# Editing a minibinder against a minor tail protein

A tyrosine sits in a surface loop of the target, a minor tail protein, with an aspartate right beside it. Around this pair lie short strands, the edge of a helix and another acidic loop, together forming the site for a 94-residue minibinder. All structures and binding effects here are model predictions, and experiments might show something different.

Target sequence (possibly one domain of the protein): MGDRTNVGVVMRGSNGQEKLGILWVYSHWGLPGITASIAKALDNAKGRWDDDMYGQRIFVQSIMEAGGMEGSSELGGGLSFNFIADNEHKLWVADFYDQTMYLFPEYSGGLDTPEPLVATSFQNFVTKYLK

Starting binder: MSKELKKLAKEVGEKAAKRLKEILKEKGIARERVTGVHIVTDFEGKEYDVLMKVARDDPSKLPITVRLQFPKSATKEEIVEGLIKQFLKNLDNE

This is the structural model for those sequences.
Amino acid sequence: MGDRTNVGVVMRGSNGQEKLGILWVYSHWGLPGITASIAKALDNAKGRWDDDMYGQRIFVQSIMEAGGMEGSSELGGGLSFNFIADNEHKLWVADFYDQTMYLFPEYSGGLDTPEPLVATSFQNFVTKYLK
Amino acid sequence: MSKELKKLAKEVGEKAAKRLKEILKEKGIARERVTGVHIVTDFEGKEYDVLMKVARDDPSKLPITVRLQFPKSATKEEIVEGLIKQFLKNLDNE
């Protein structure tokens, strides 16, 4: 039993505009408040929002830690690229190129994203949800 | 849900790129260029939240990002002027 949660990050090509796919961080036990955990991850990455490689790494690392995926642990979750194997929640996706959080209904996890339910800046997201 | 926002972002981006190119040419040295404009609304739907990303002439430098909020009554020209003004301010402070 768990609380299957996925948080996505848009991965882009070297020119910064072409979307190549979405990297999904899967947490089997969920996150301690999905939006609170994401806001903390964004805040941890704030010094690197303009550096998508470093910003994305800090963000992903923070989400993994929130989901209990510490160091050498064999538990807690994993990663997938362009697919979602198991999920119980709507899907937040970070895009560091446009510094925007998107909320999607559940879907297969590829670039064929449905219309977002929410699209909001990193800063507005942090302002609303960081506590 | 933002065909209109994507269209506005495209139009603002094109105008900002042209305007910035003119200004930087007058300064005689910079090859910084607008690589993207993105527009969303705030959570309450009252304002545009506009991001402009500007690539640097020096490839070892991170892009400059400008994010500003505008009332929905703002014209494209007002949005462009605000973005360019803030970019130039950020560039001067670097």

The tyrosine and aspartate are the target's Y97 and D98. The binder meets the site mainly with three strands and nearby loops. Every edit is made in the binder, and each mutant is compared with the parent sequence, meaning the best design so far.

## Mutant 1: F43Y

What F43Y does to predicted binding, relative to the parent sequence, is reduce it sharply. Binder F43 lies in a loop and rests against the target's T120, N124 and K128. With tyrosine there, the model cannot place the binder reliably. The only addition is a hydroxyl, so the ring tip may lack room or a hydrogen-bonding partner. The edit is dropped.

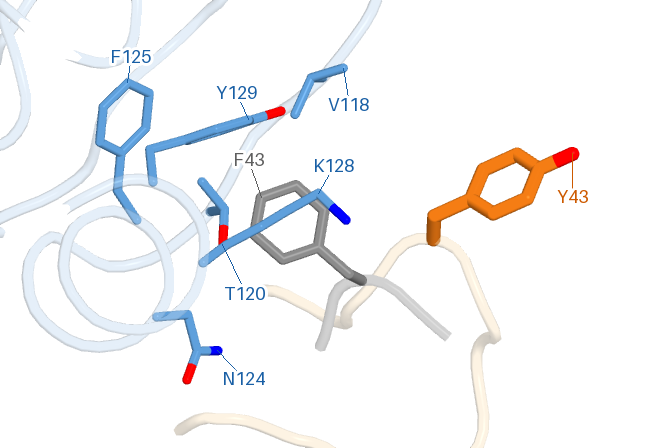
F43Y laid onto the parent's pose, with the old side chain gray, the new one orange and target residues, including T120, N124 and K128, blue. The close-ups each come from a single predicted structure, whose polar contacts are dashed; only those that persist from model to model count as bonds in the text.

## Mutant 2: D42R and L51V

The binder bearing D42R and L51V is predicted to stick far worse than the parent sequence. In the parent, loop residue D42 only grazes target N124, while L51 on the second strand lies against target D98 and Q99. The mutant has no dependable pose. Valine may be too short to fill leucine's place, but the charge reversal at 42 could also be responsible. Neither edit is kept.

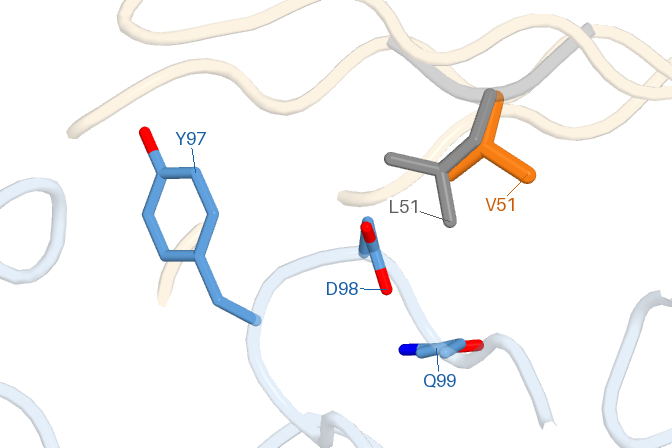
L51V laid onto the parent's pose, beside target Y97, D98 and Q99.

## Mutant 3: H38N

With H38N, predicted affinity is retained at about the level of the parent sequence. H38, on the first strand, hydrogen-bonds to target D98, T100 and Y102 and also leans on D98. Asparagine keeps the packing and the bond to T100 but loses the other bonds. Those appear dispensable, and a compact polar side chain seems enough. With no gain, H38 stays.

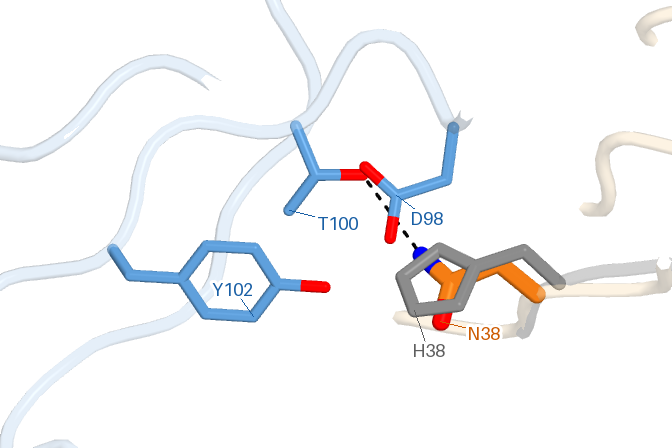
H38N with target D98, T100 and Y102.

## Mutant 4: F43L and L51E

Under F43L and L51E, interaction with the target is expected to be strongly disfavoured. No trustworthy pose remains to replace the contacts of F43 with target T120, N124 and K128, or of L51 with target D98 and Q99. Leucine lacks the ring's flat face, and glutamate would bring a negative charge up to D98. Either could account for the loss, and both are discarded.

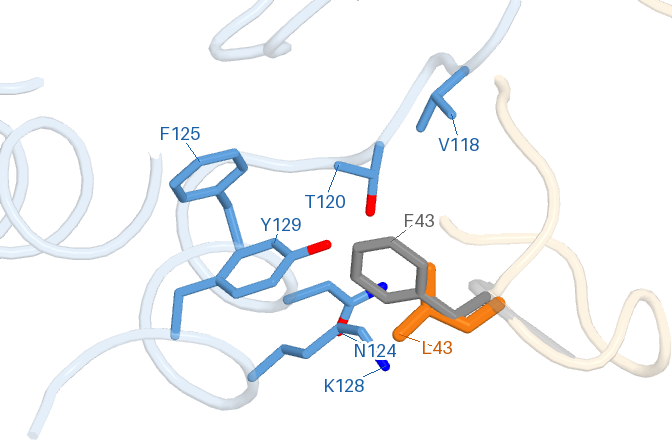
F43L laid onto the parent's pose, among target T120, N124, F125 and K128.

## Mutant 5: M1L

The predicted affinity class for M1L is essentially unaltered. The binder's first residue makes a backbone hydrogen bond to target E115, whereas leucine only brushes target E115, P116 and A119. Chain ends are often mobile, which may be why the lost bond matters so little. M1 is retained.

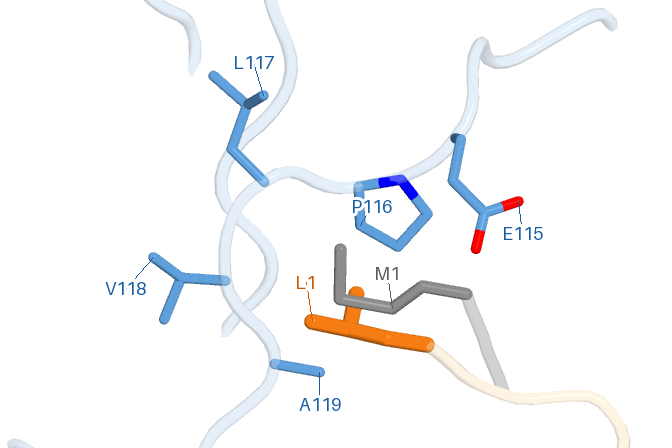
M1L near target E115, P116 and A119.

## Mutant 6: T35S

T35S does almost nothing to predicted binding relative to the parent sequence. T35, on the first strand, makes backbone hydrogen bonds with target Q17 and Y97. Serine preserves the bond to Y97 and loses the one to Q17. Neither that bond nor threonine's methyl group seems essential. The parent sequence is unchanged.

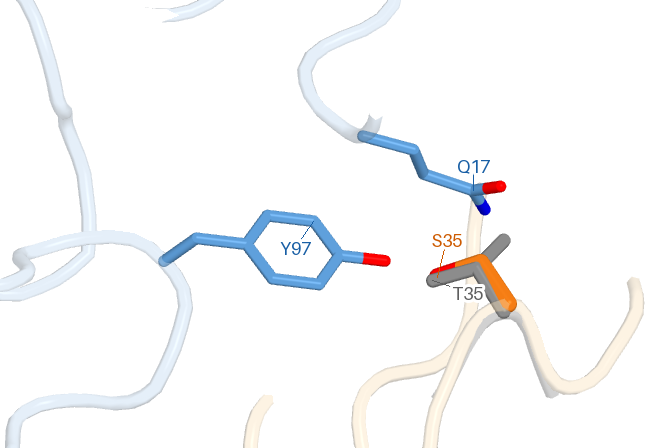
T35S with target Q17 and Y97.

## Mutant 7: D49T and Q69L

Carrying D49T and Q69L, the binder is modelled to hold the target far less well than the parent sequence does. D49, on the second strand, hydrogen-bonds to target S121 and N124, while Q69 on the third has only a glancing contact with N124. The mutant's placement is uncertain. Losing the carboxylate that accepts those bonds is the likelier cause, though the paired edits prevent a firm assignment. Both are set aside.

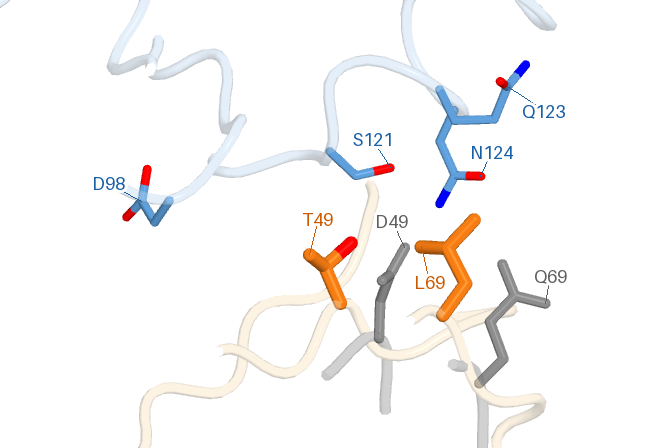
D49T and Q69L near target S121, Q123 and N124.

## Mutant 8: R67E

For R67E, computed affinity is greatly diminished versus the parent sequence. R67 extends from the third strand, hydrogen-bonds to the backbone of target D98 and Q99, and rests on target S121. With glutamate, the model finds no convincing arrangement. A carboxylate cannot donate hydrogen bonds as arginine does, and the target's acidic residues probably repel it. The edit is not taken up.

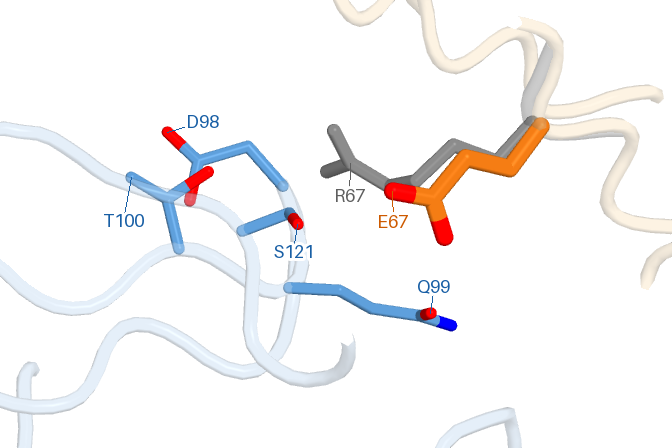
R67E laid onto the parent's pose, near target D98, Q99 and S121.

## Mutant 9: R67K

Under R67K, interaction with the target is predicted to be favoured over that of the parent sequence. Lysine gives up arginine's contacts with target D98 and S121. It instead forms a salt bridge with target D50, and both hydrogen-bonds to and lies along target Q99.

Other binder residues adjust too. T35 gains a hydrogen bond to target Y97, V40 and D49 settle against target S121, and T65 loses its hydrogen bond to target D50. Together with the glutamate result, this suggests that position 67 suits a positive charge, and that the slimmer lysine delivers it in a better spot. R67K joins the parent sequence.

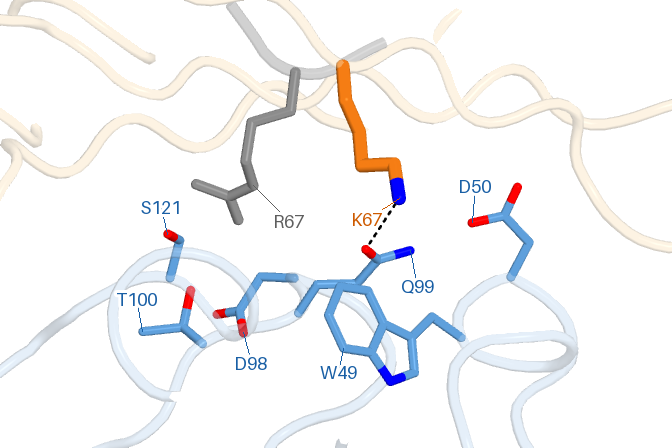
R67K with target D50, D98, Q99 and S121.

## Mutant 10: L51S

L51S falls in the severely compromised class for predicted affinity. Leucine's packing against target D98 and Q99 gives way to a complex the model cannot settle. This edit stands alone, so it shows that a change at 51 is sufficient for a large loss. Serine probably leaves a gap where leucine covers the carbon-rich parts of those polar residues. L51 stays.

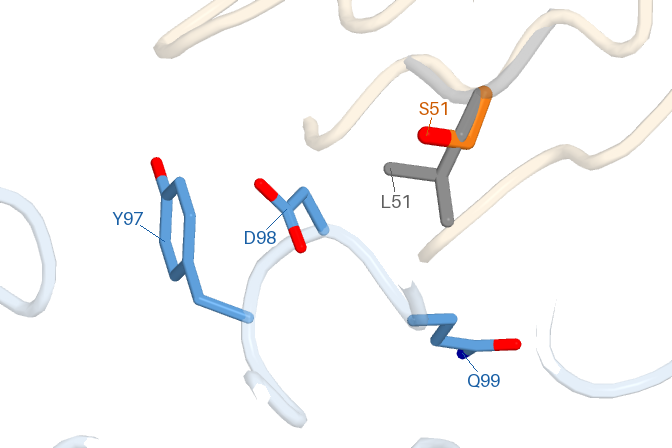
L51S laid onto the parent's pose, beside target Y97, D98 and Q99.

## Mutant 11: G36L and G82A

What G36L and G82A do to predicted binding, relative to the parent sequence, is improve it greatly. G36, on the first strand, has no side chain and scarcely reaches target Y97. Leucine nestles against both Y97 and D98, adding nonpolar contact with the aromatic residue. Position 82, in the second helix, has no lasting target contact as either glycine or alanine.

The new packing is the more visible explanation, but alanine favours helices and may steady the fold. Neither edit is tested alone, so the gain belongs to the pair. Both enter the parent sequence.

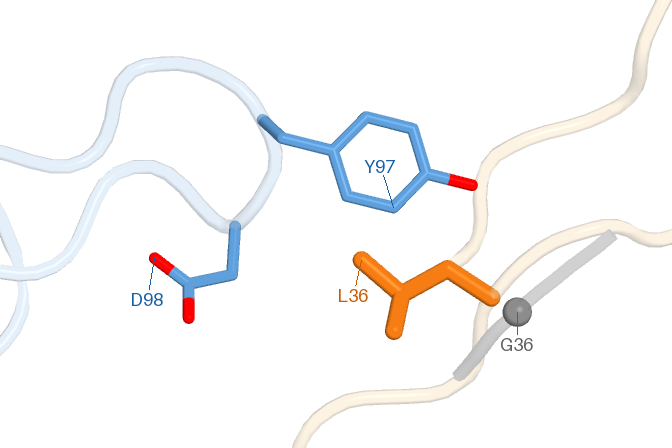
G36L with target Y97 and D98.

## Mutant 12: A30I and K89E

The binder bearing A30I and K89E is expected to stick about as well as the parent sequence. Position 30 is in a loop and 89 in the second helix, and neither engages the target consistently before or after. Added bulk and a reversed charge seem to be tolerated this far from the interface. Neither is carried forward.

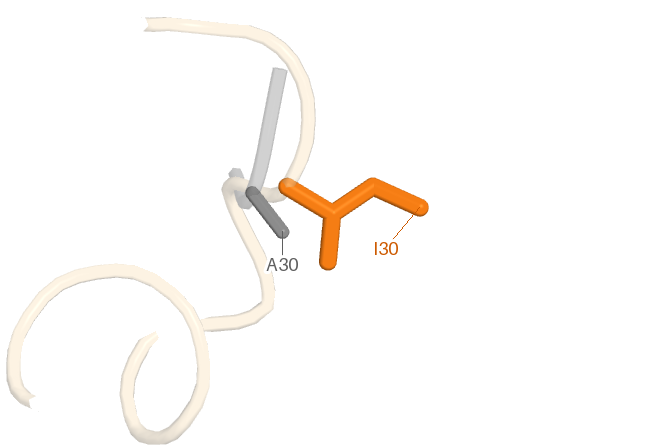
A30I, with no target residue close enough to draw.

## Mutant 13: F43S and L51Q

With F43S and L51Q, predicted affinity drops far below that of the parent sequence. The edits replace the ring against target T120, N124 and K128 and the leucine against target D98 and Q99 with polar side chains. No reliable pose emerges. This fits a need for nonpolar packing at these positions, although their shares cannot be separated. Both edits are dropped.

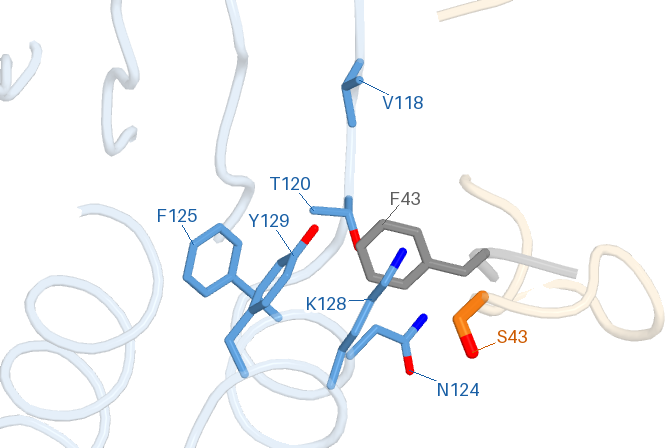
F43S laid onto the parent's pose, among target T120, N124, F125 and K128.

## Mutant 14: E47Y

Under E47Y, the modelled interaction with the target is largely unaffected. Position 47 shares the second strand with binder D49 and L51, yet neither glutamate nor tyrosine maintains a contact with the target. An aromatic ring apparently adds little without a surface to meet. E47 remains.

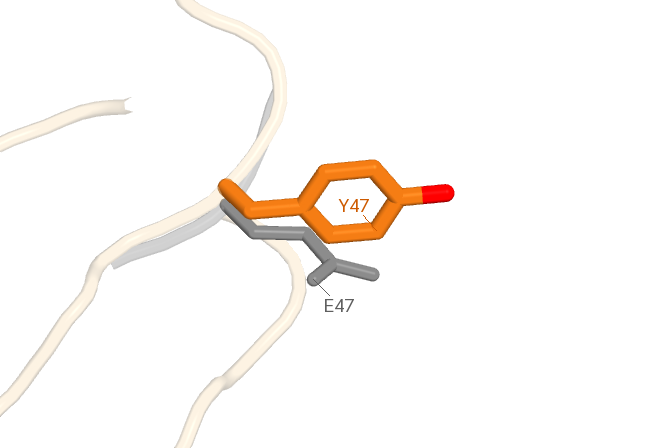
E47Y, with no target residue near enough to show.

## Mutant 15: A30I

On its own, A30I leaves the predicted affinity class unaltered. This loop position stays clear of the target with either side chain. The result also suggests that the earlier pairing with K89E hides no large opposing effects. The parent sequence keeps A30.

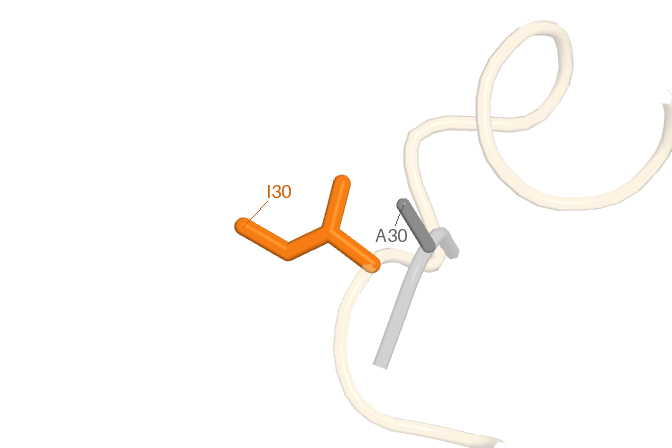
A30I as a single edit, with no target residue within drawing range.

## Mutant 16: H38K

H38K reduces predicted binding steeply relative to the parent sequence. In the current parent, H38 leans on target D98 and hydrogen-bonds to target T100. Lysine keeps the packing, adds a salt bridge with D98 and bonds to target Y102, but loses T100.

The contacts alone do not explain so large a drop. Histidine and asparagine both keep the T100 bond, so it may matter, or a long charged side chain may be costly to bury here. The edit is not kept.

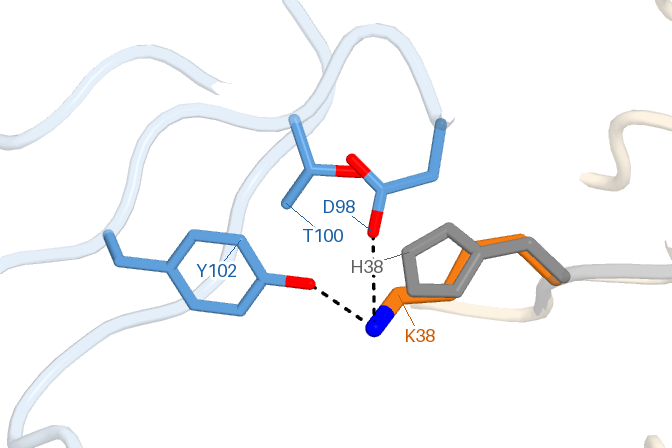
H38K with target D98, T100 and Y102.

## The resulting design

The best design overall is mutant 11, which carries G36L, R67K and G82A. It is predicted to bind far better than the starting binder, and its interface is modelled with confidence.

Final binder: MSKELKKLAKEVGEKAAKRLKEILKEKGIARERVTLVHIVTDFEGKEYDVLMKVARDDPSKLPITVKLQFPKSATKEEIVEALIKQFLKNLDNE

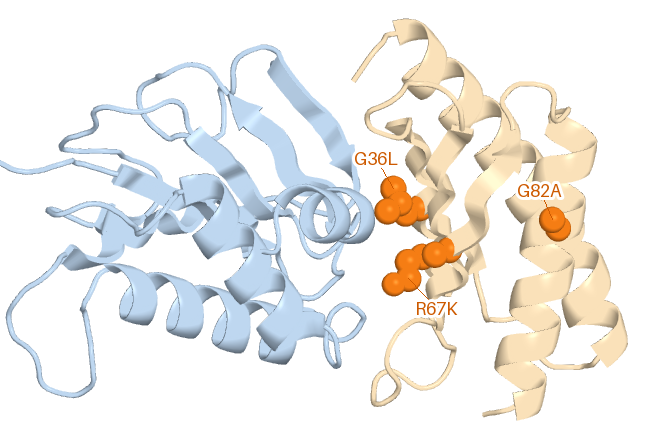
The whole final complex, with the target pale blue, the binder pale orange and the side chains changed from the start as orange spheres.

## What this target wants from a binder

The predictions favour nonpolar side chains fitted closely to a largely polar site. That means phenylalanine at binder position 43, against target T120, N124 and K128, and leucine at 51, against target D98 and Q99. Leucine at 36 covers target Y97 and D98, and is favoured in combination with alanine at 82.

Among the polar positions, the predictions prefer lysine at 67, reaching target D50 and Q99, and a compact side chain such as histidine or asparagine at 38, bonded to target T100. Aspartate at 49, bonded to target S121 and N124, looks worth keeping, though it is only changed as part of a pair. Binder T35, V40, K53, L62 and T65 complete the modelled interface. Of these only T35 is varied, and it tolerates serine.

The predictions argue against tyrosine at 43, serine at 51, glutamate at 67 and lysine at 38, where even a new salt bridge comes with a large loss. The edits tried at 1, 30, 47 and 89, at or beyond the edge of the interface, offer no predicted gain.